# Editing a minibinder against a bacterial EVE domain-containing protein

Target sequence: MRAYIFQSMPDRFDLSVKLSPQSADAWYATRYRTKMNPGDIVFFWMGGDPKFRGLYGWGTIQSLPYFKKEWNAWAVDIKYDVKFANHIRYEVLLKDHILREMLIFRVKIGTNFLLDDKQLKSLIGLISNMNQTIPNIYQNGN

Starting binder, 64 residues: PSDILKLILKAKGIRRKIALRFYNEYARLVSNGEDSSKAKKDLIEVVQMVFPQYEDEELEKMVN

The predicted pose of the binder on its target:
């Protein structure tokens, strides 16, 4: 089971509007095409303007990556599962010693970012501590 | 020059600049005998963003 951050830019895709729980969408899958599987978790990030920059919710990958002719690019299908009541501002993540090292803070490019185990654990803890819903697979631990 | 540096130099503009920044950070750590494992992982990720046709395993072999 892997987890990702998918980044949109506000001028192209407004997550505050598009992220509707139980709705479906397709996203570019330019990276990790041999790793993404149905059931993998995606946390949705809006980049750009600091006022809006941060995490807006999460969803679940619904397909293997596929070539989408309409985009002339690789894509993956997503179900939106949870929209946060308020987005989690990027500054909150920067206070976390593990999460501040995420590549999404160090580059201005990229749509798909893979979370390693430490980053995922820290992110789940942060979301839970803010009383937001986390994916069920992380609630019971092992 | 390493194979990954040769690949980076084929990029243009901001993408080349970003990839070179990560390459130079990695190379500096290696030259100093410091732990470079995180910098290597980050370099591979950034180069893959620039050249998405390559898999992580292919890029790792180019780092040398």
């Amino acid at each position: 089971m892997r987890a990702y951050i998918f980044q949109s830019m506000p001028d192209r895709f407004d997550l505050s509007v598009k992220l509707s729980p139980q709705s479906a969408d397709a996203w570019y899958a330019t990276r990790y095409r041999t790793k993404m599987n149905p059931g993998d978790i995606v946390f949705f990030w809006m980049g750009g303007d600091p006022k809006f920059r941060g995490l807006y919710g999460w969803g679940t990958i619904q397909s293997l990556p596929y070539f989408k002719k309409e985009w002339n690019a690789w894509a993956v299908d997503i179900k939106y599962d949870v929209k946060f009541a308020n987005h989690i501002r990027y500054e909150v993540l920067l206070k976390d010693h593990i999460l501040r090292e995420m590549l999404i803070f160090r580059v201005k490019i990229g749509t798909n970012f893979l979370l390693d185990d430490k980053q995922l654990k820290s992110l789940i803890g942060l979301i839970s501590n803010m009383n937001q819903t986390i994916p069920n697979i992380y609630q019971n631990g092992n | 020059p390493s194979d990954i540096l040769k690949l980076i130099l084929k990029a243009k503009g901001i993408r080349r600049k970003i990839a070179l920044r990560f390459y130079n950070e990695y190379a500096r750590l290696v030259s100093n005998g410091e732990d470079s494992s995180k910098a290597k992982k980050d370099l591979i990720e950034v180069v893959q963003m620039v050249f998405p046709q390559y898999e992580d395993e292919e890029l790792e072999k180019m780092v040398n």

The site on the EVE domain-containing protein combines a hydrophobic patch (L103, V107, I109 and F113) with basic residues (R31, K35 and R106). The binder covers the patch with F22 from helix 2 and M49 from helix 3. Its E25 and D42 form salt bridges with target R106, its E45 with target R31, and its D56 with target K35.

All structures and binding outcomes here are computed, and none has been measured. Each variant is built on and compared with the template, the best design so far.

## Q to N at position 48

With this edit, the binder likely ranks alongside the template. Q48, in helix 3, lies against target R31 and hydrogen-bonds to it. The shorter asparagine keeps the bond without the packing, while binder E45 gains a backbone hydrogen bond to the same arginine. The template stays unchanged.

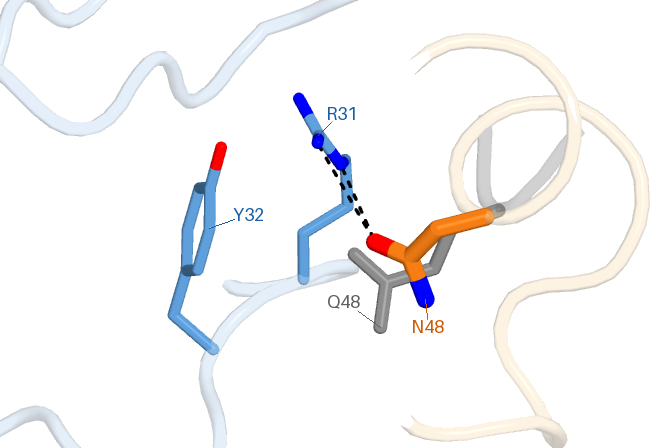
Q to N at position 48 beside target R31 and Y32, with the old side chain gray, the new one orange and target residues blue. Throughout, dashed lines are the polar contacts of just the one model drawn; some don't hold up in repeat predictions, and the text doesn't count them.

## M to S at position 49

Consider serine here: predicted affinity falls far below the template's. M49 nestles among target R31, L103, V107, I109 and F113. The variant cannot be placed reliably, but a small polar side chain presumably leaves this largely hydrophobic surface uncovered.

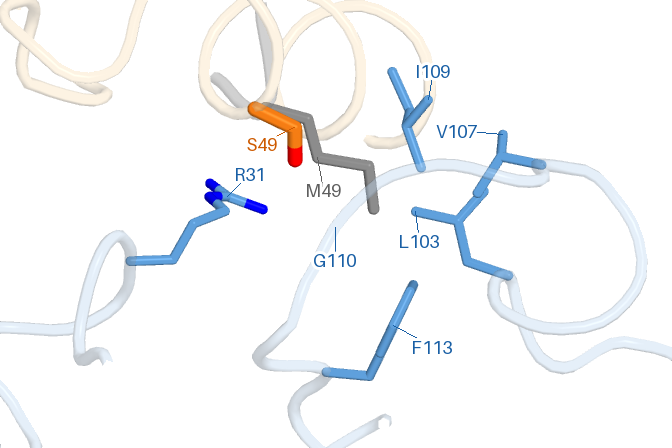
M to S at position 49, with target R31, L103, V107, I109 and F113.

## P to D at position 52

Carrying this edit, the modelled complex appears less stable than the template's. P52 sits in a loop and only grazes target T30 and R33, and the variant's placement is uncertain. Such light contacts explain little, though proline's rigidity may help shape the loop.

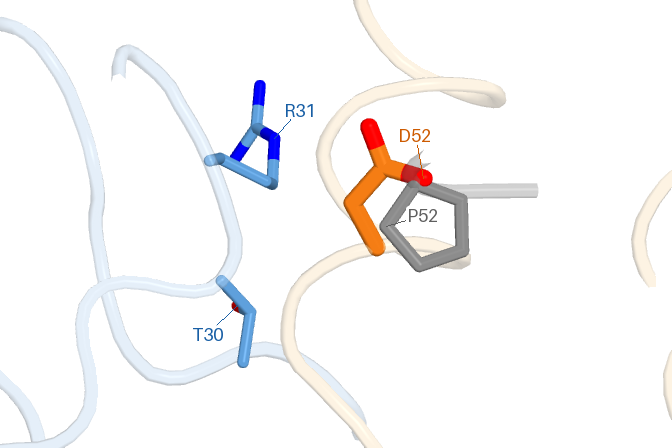
P to D at position 52, laid onto the earlier design's pose, with target T30 and R31.

## D to E at position 42, Q to G at 48 and P to D at 52

Versus the template, this variant is predicted to be the weaker binder. In helix 3, D42 touches target L103 and pairs with target R106, while Q48 engages target R31. Glutamate lengthens the first side chain and glycine removes the second, but the new contacts are uncertain. The edit at 52 is unfavorable alone, so neither companion can be blamed.

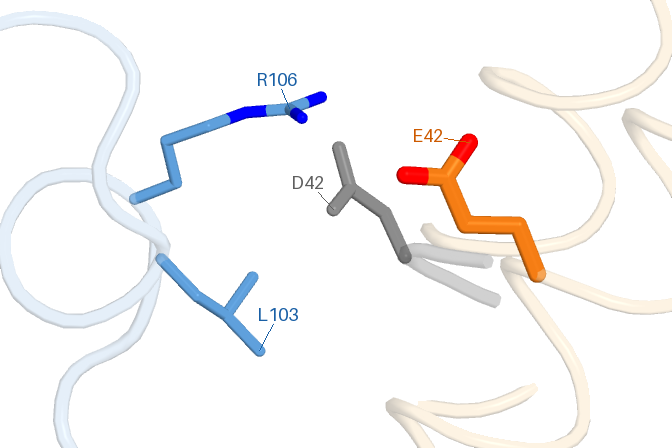
D to E at position 42, laid onto the earlier design's pose, with target L103 and R106.

## E to D at position 45, M to T at 49 and E to Q at 55

There is reason to expect that these edits make binding much weaker. In the template, E45 of helix 3 engages target R31, Y32 and L103, and loop residue E55 hydrogen-bonds to target T34. No dependable arrangement emerges for the variant. Lost hydrophobic bulk at 49 would fit the serine result, although no edit is isolated here.

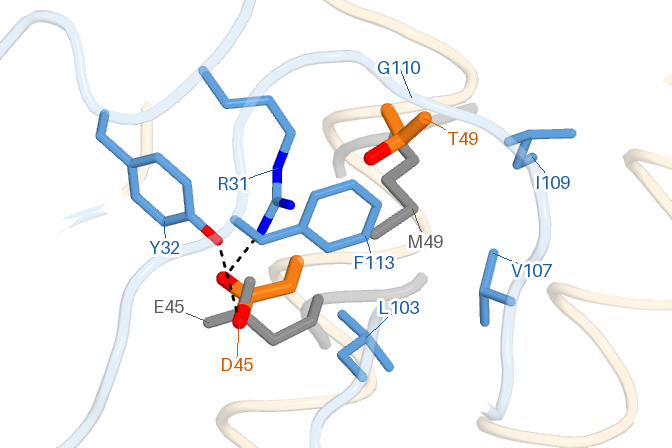
M to T at position 49 and E to D at 45, with target R31, Y32, L103, I109 and F113.

## M to D at position 49

This substitution is predicted to reduce affinity greatly. Aspartate's contacts cannot be assigned, but it is short and costly to strip of water. Nearby target R31 apparently cannot compensate for placing a charge against the hydrophobic patch.

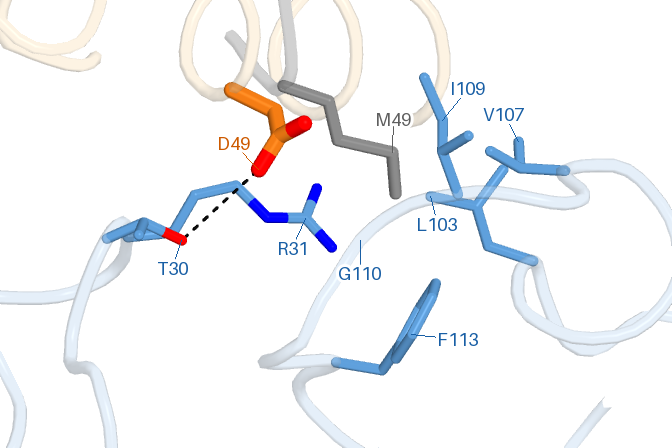
M to D at position 49, with target R31, L103, V107, I109 and F113.

## F to Y at position 22, Q to E at 53 and E to D at 55

With these edits, the binder likely ranks below the template. F22 rests against target L103, R106 and V107. In the binder's loop, Q53 has no lasting partner, while E55 bonds to target T34. The added hydroxyl or the altered loop could be responsible, and the variant's uncertain placement leaves the question open.

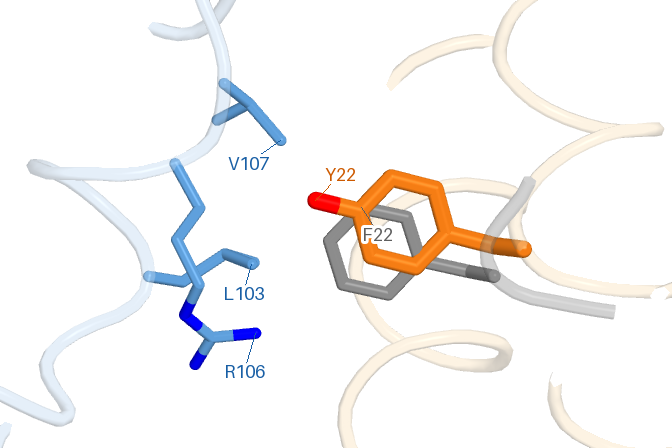
F to Y at position 22, with target L103, R106 and V107.

## E to D at position 45

Consider this edit alone: predicted affinity is neither raised nor lowered appreciably. Aspartate keeps the salt bridge to target R31 and the contact with L103, but loses the hydrogen bond to target Y32. New packing of D45 against target R31, and of binder P52 against target T30, may offset that loss. The starting design remains the template.

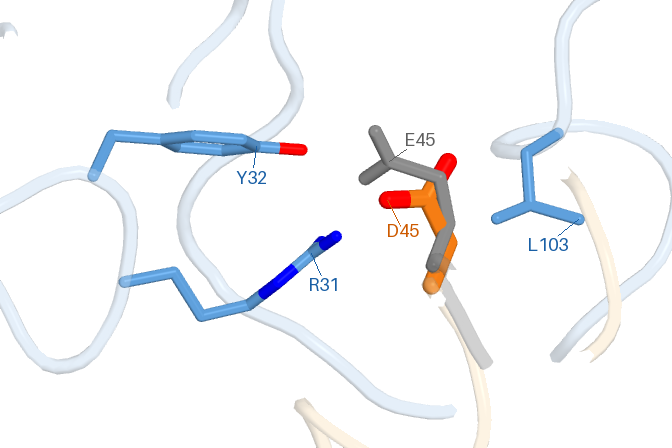
E to D at position 45, with target R31, Y32 and L103.

## R to K at position 28

Carrying lysine here, the modelled complex appears more stable than the template's. Neither side chain at this helix 2 position holds a contact with the target, so the contacts do not explain the gain. K28 joins the template.

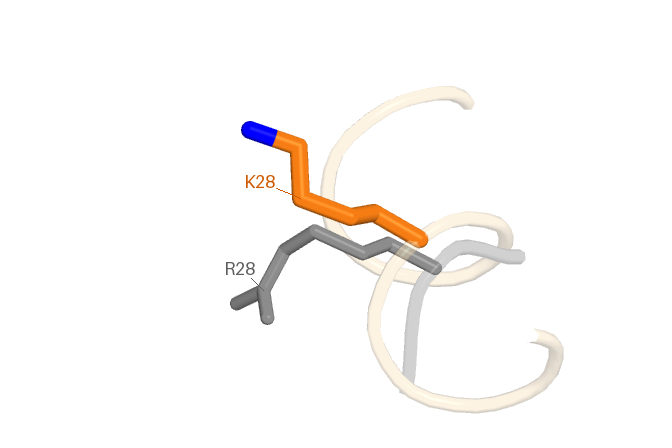
R to K at position 28, with no target residue close enough to draw.

## F to Y at position 22

Versus the new template, this variant is expected to be a far weaker binder. Its geometry is unresolved. Tyrosine adds only a hydroxyl to the ring that meets target L103, R106 and V107, suggesting that the spot lacks room or a hydrogen-bond partner for it.

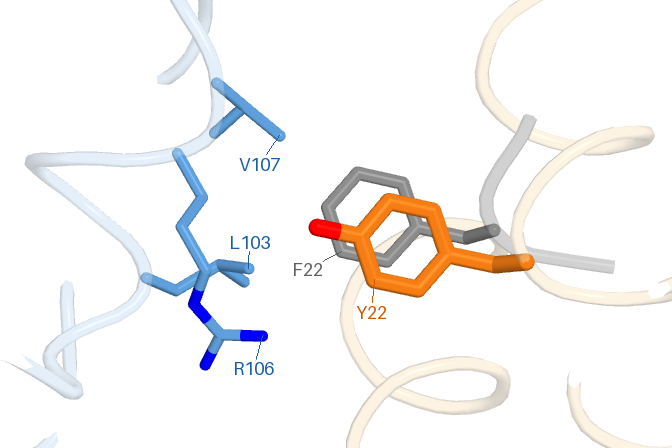
F to Y at position 22, with target L103, R106 and V107.

## F to L at position 22

There is reason to expect that leucine makes binding weaker. It loses target L103 and merely brushes R106 and V107. Binder K38 and K41 also lose their salt bridges to target E101 and D116. New contacts, including binder I18 against target V107, seem insufficient to replace the aromatic ring's broad surface.

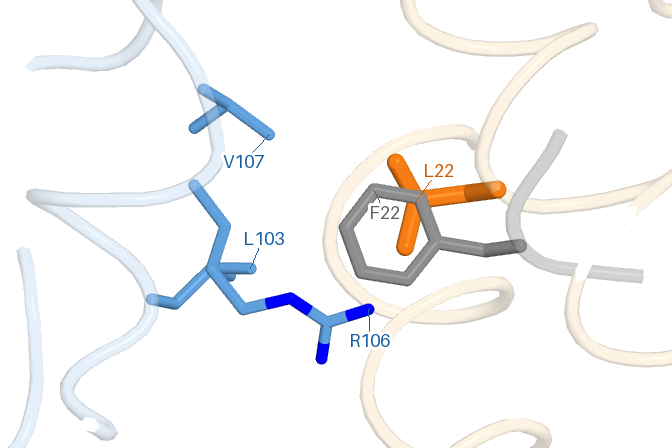
F to L at position 22, with target L103, R106 and V107.

## M to I at position 49

This substitution enhances computed affinity. Isoleucine retains target R31, I109 and F113, gives up L103 and V107, and adds G110. The gain comes despite losing the salt bridge from binder K38 to target E101 and the hydrogen bond from binder E55 to target T34. A branched, less flexible hydrophobic side chain may fit more snugly. I49 is carried forward.

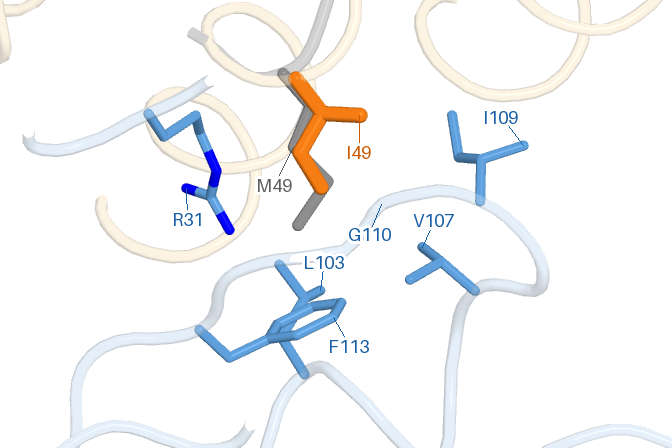
M to I at position 49, with target R31, L103, V107, I109, G110 and F113.

## P to Y at position 52

With tyrosine here, the binder likely ranks far below the template. Proline skims target T30, R31 and R33. Tyrosine settles against T30, but binder I49 loses target G110. Together with the aspartate result, this suggests that proline matters more for loop shape than for direct contact.

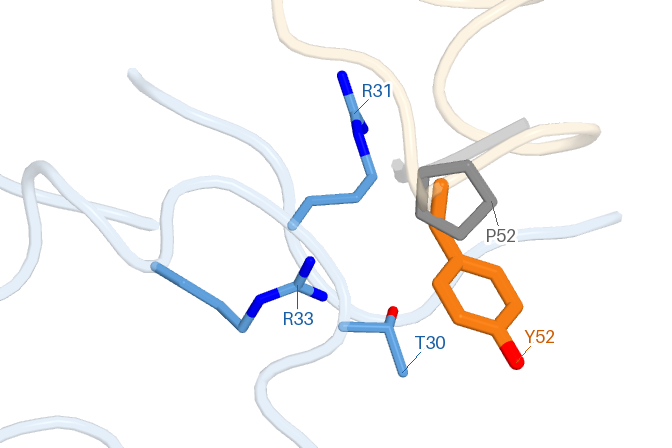
P to Y at position 52, with target T30, R31 and R33.

## I to S at position 14, A to L at 19 and E to Q at 45

Consider these edits together: predicted affinity is raised relative to the template. Positions 14 and 19, in helix 2, have no persistent target contact before or after. Q45 replaces the salt bridge to target R31 with a hydrogen bond and keeps target Y32 and L103. Binder K38 regains its salt bridge to target E101, while binder I18 loses target I109. No single edit can take the credit, and all three enter the template.

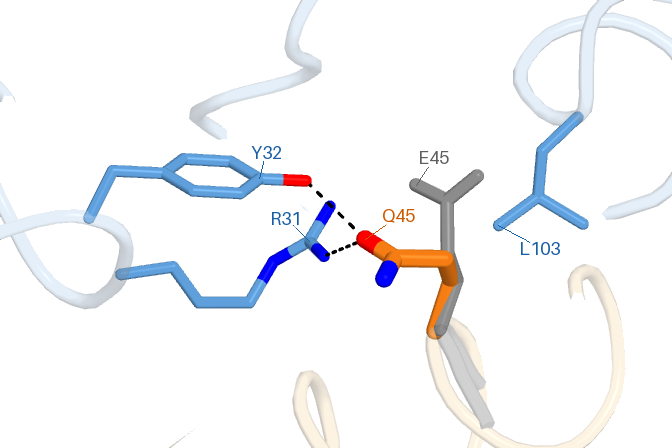
E to Q at position 45, with target R31, Y32 and L103.

## E to L at position 57

Carrying this edit, the modelled complex appears about as stable as the template's. E57, in helix 4, makes only glancing contact with target K35, and leucine has no steady partner. That contact seems dispensable, and the template keeps E57.

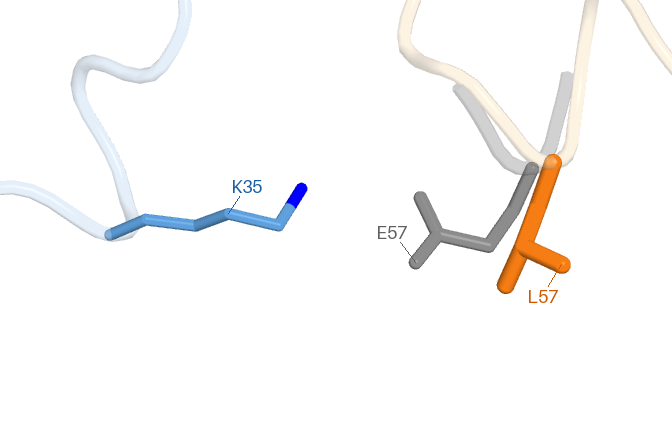
E to L at position 57, with target K35.

## Q to K at position 45

Versus the template, this variant is predicted to be much the weaker binder. Lysine still touches target L103, but glutamine's hydrogen bonds to target R31 and Y32 give way to a backbone bond to R31. Its positive charge probably also repels that arginine.

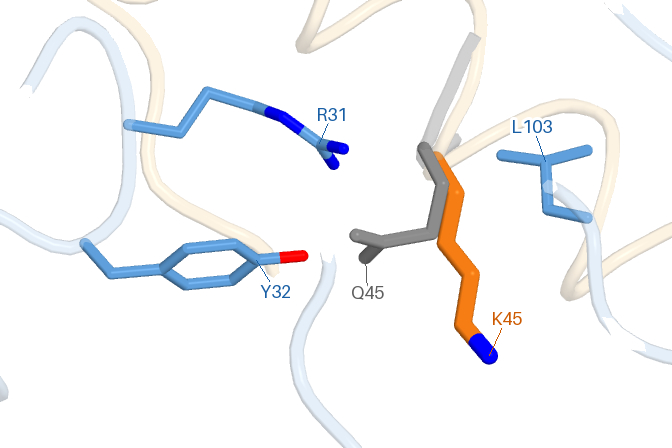
Q to K at position 45, with target R31, Y32 and L103.

## Q to M at position 45

There is reason to expect that methionine makes binding weaker. It preserves the contact with target L103 but hydrogen-bonds to neither R31 nor Y32. Since aspartate is tolerated without target Y32, the polar link to R31 may be the more important loss. Q45 stays.

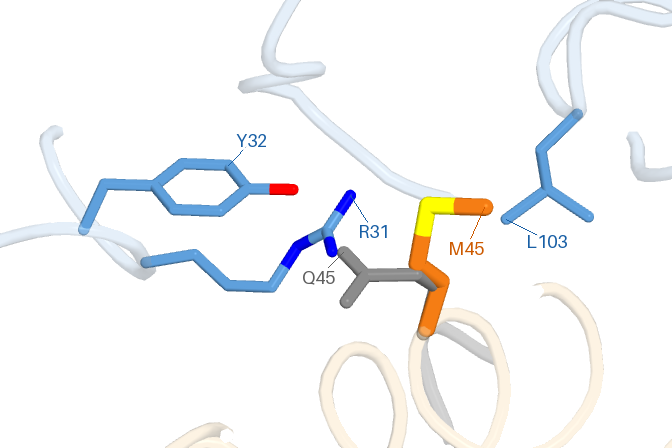
Q to M at position 45, with target R31, Y32 and L103.

## The resulting design

The best design carries I to S at position 14, A to L at 19, R to K at 28, E to Q at 45 and M to I at 49. It is predicted to bind far better than the start, with a confidently modelled interface.

Final sequence: PSDILKLILKAKGSRRKILLRFYNEYAKLVSNGEDSSKAKKDLIQVVQIVFPQYEDEELEKMVN

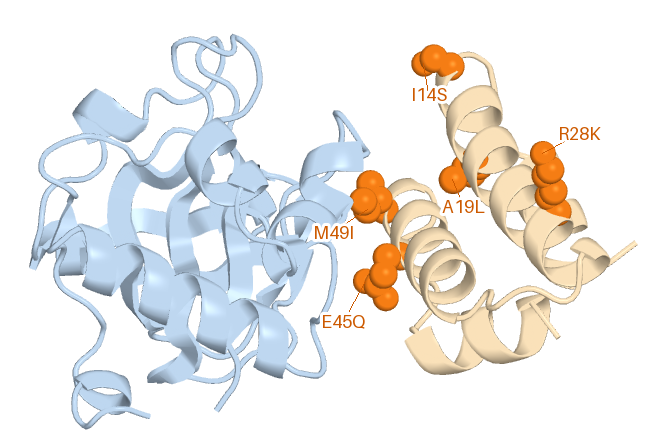
The final complex, with the target pale blue, the binder pale orange and side chains that differ from the start as orange spheres.

## What this target wants

The predictions favor hydrophobic anchors on the binder: phenylalanine at 22 against target L103, R106 and V107, and isoleucine at 49 against target R31, I109, G110 and F113. They also favor proline at 52 and a side chain at 45, such as glutamine or an acid, that can accept a hydrogen bond from target R31.

Around these, the modelled interface pairs binder E25 and D42 with target R106, and binder K38, K41 and D56 with target E101, D116 and K35, respectively, though none of these binder residues is edited alone.

The predictions disfavor small polar or acidic residues at 49, tyrosine or leucine at 22, lysine or methionine at 45, and aspartate or tyrosine at 52.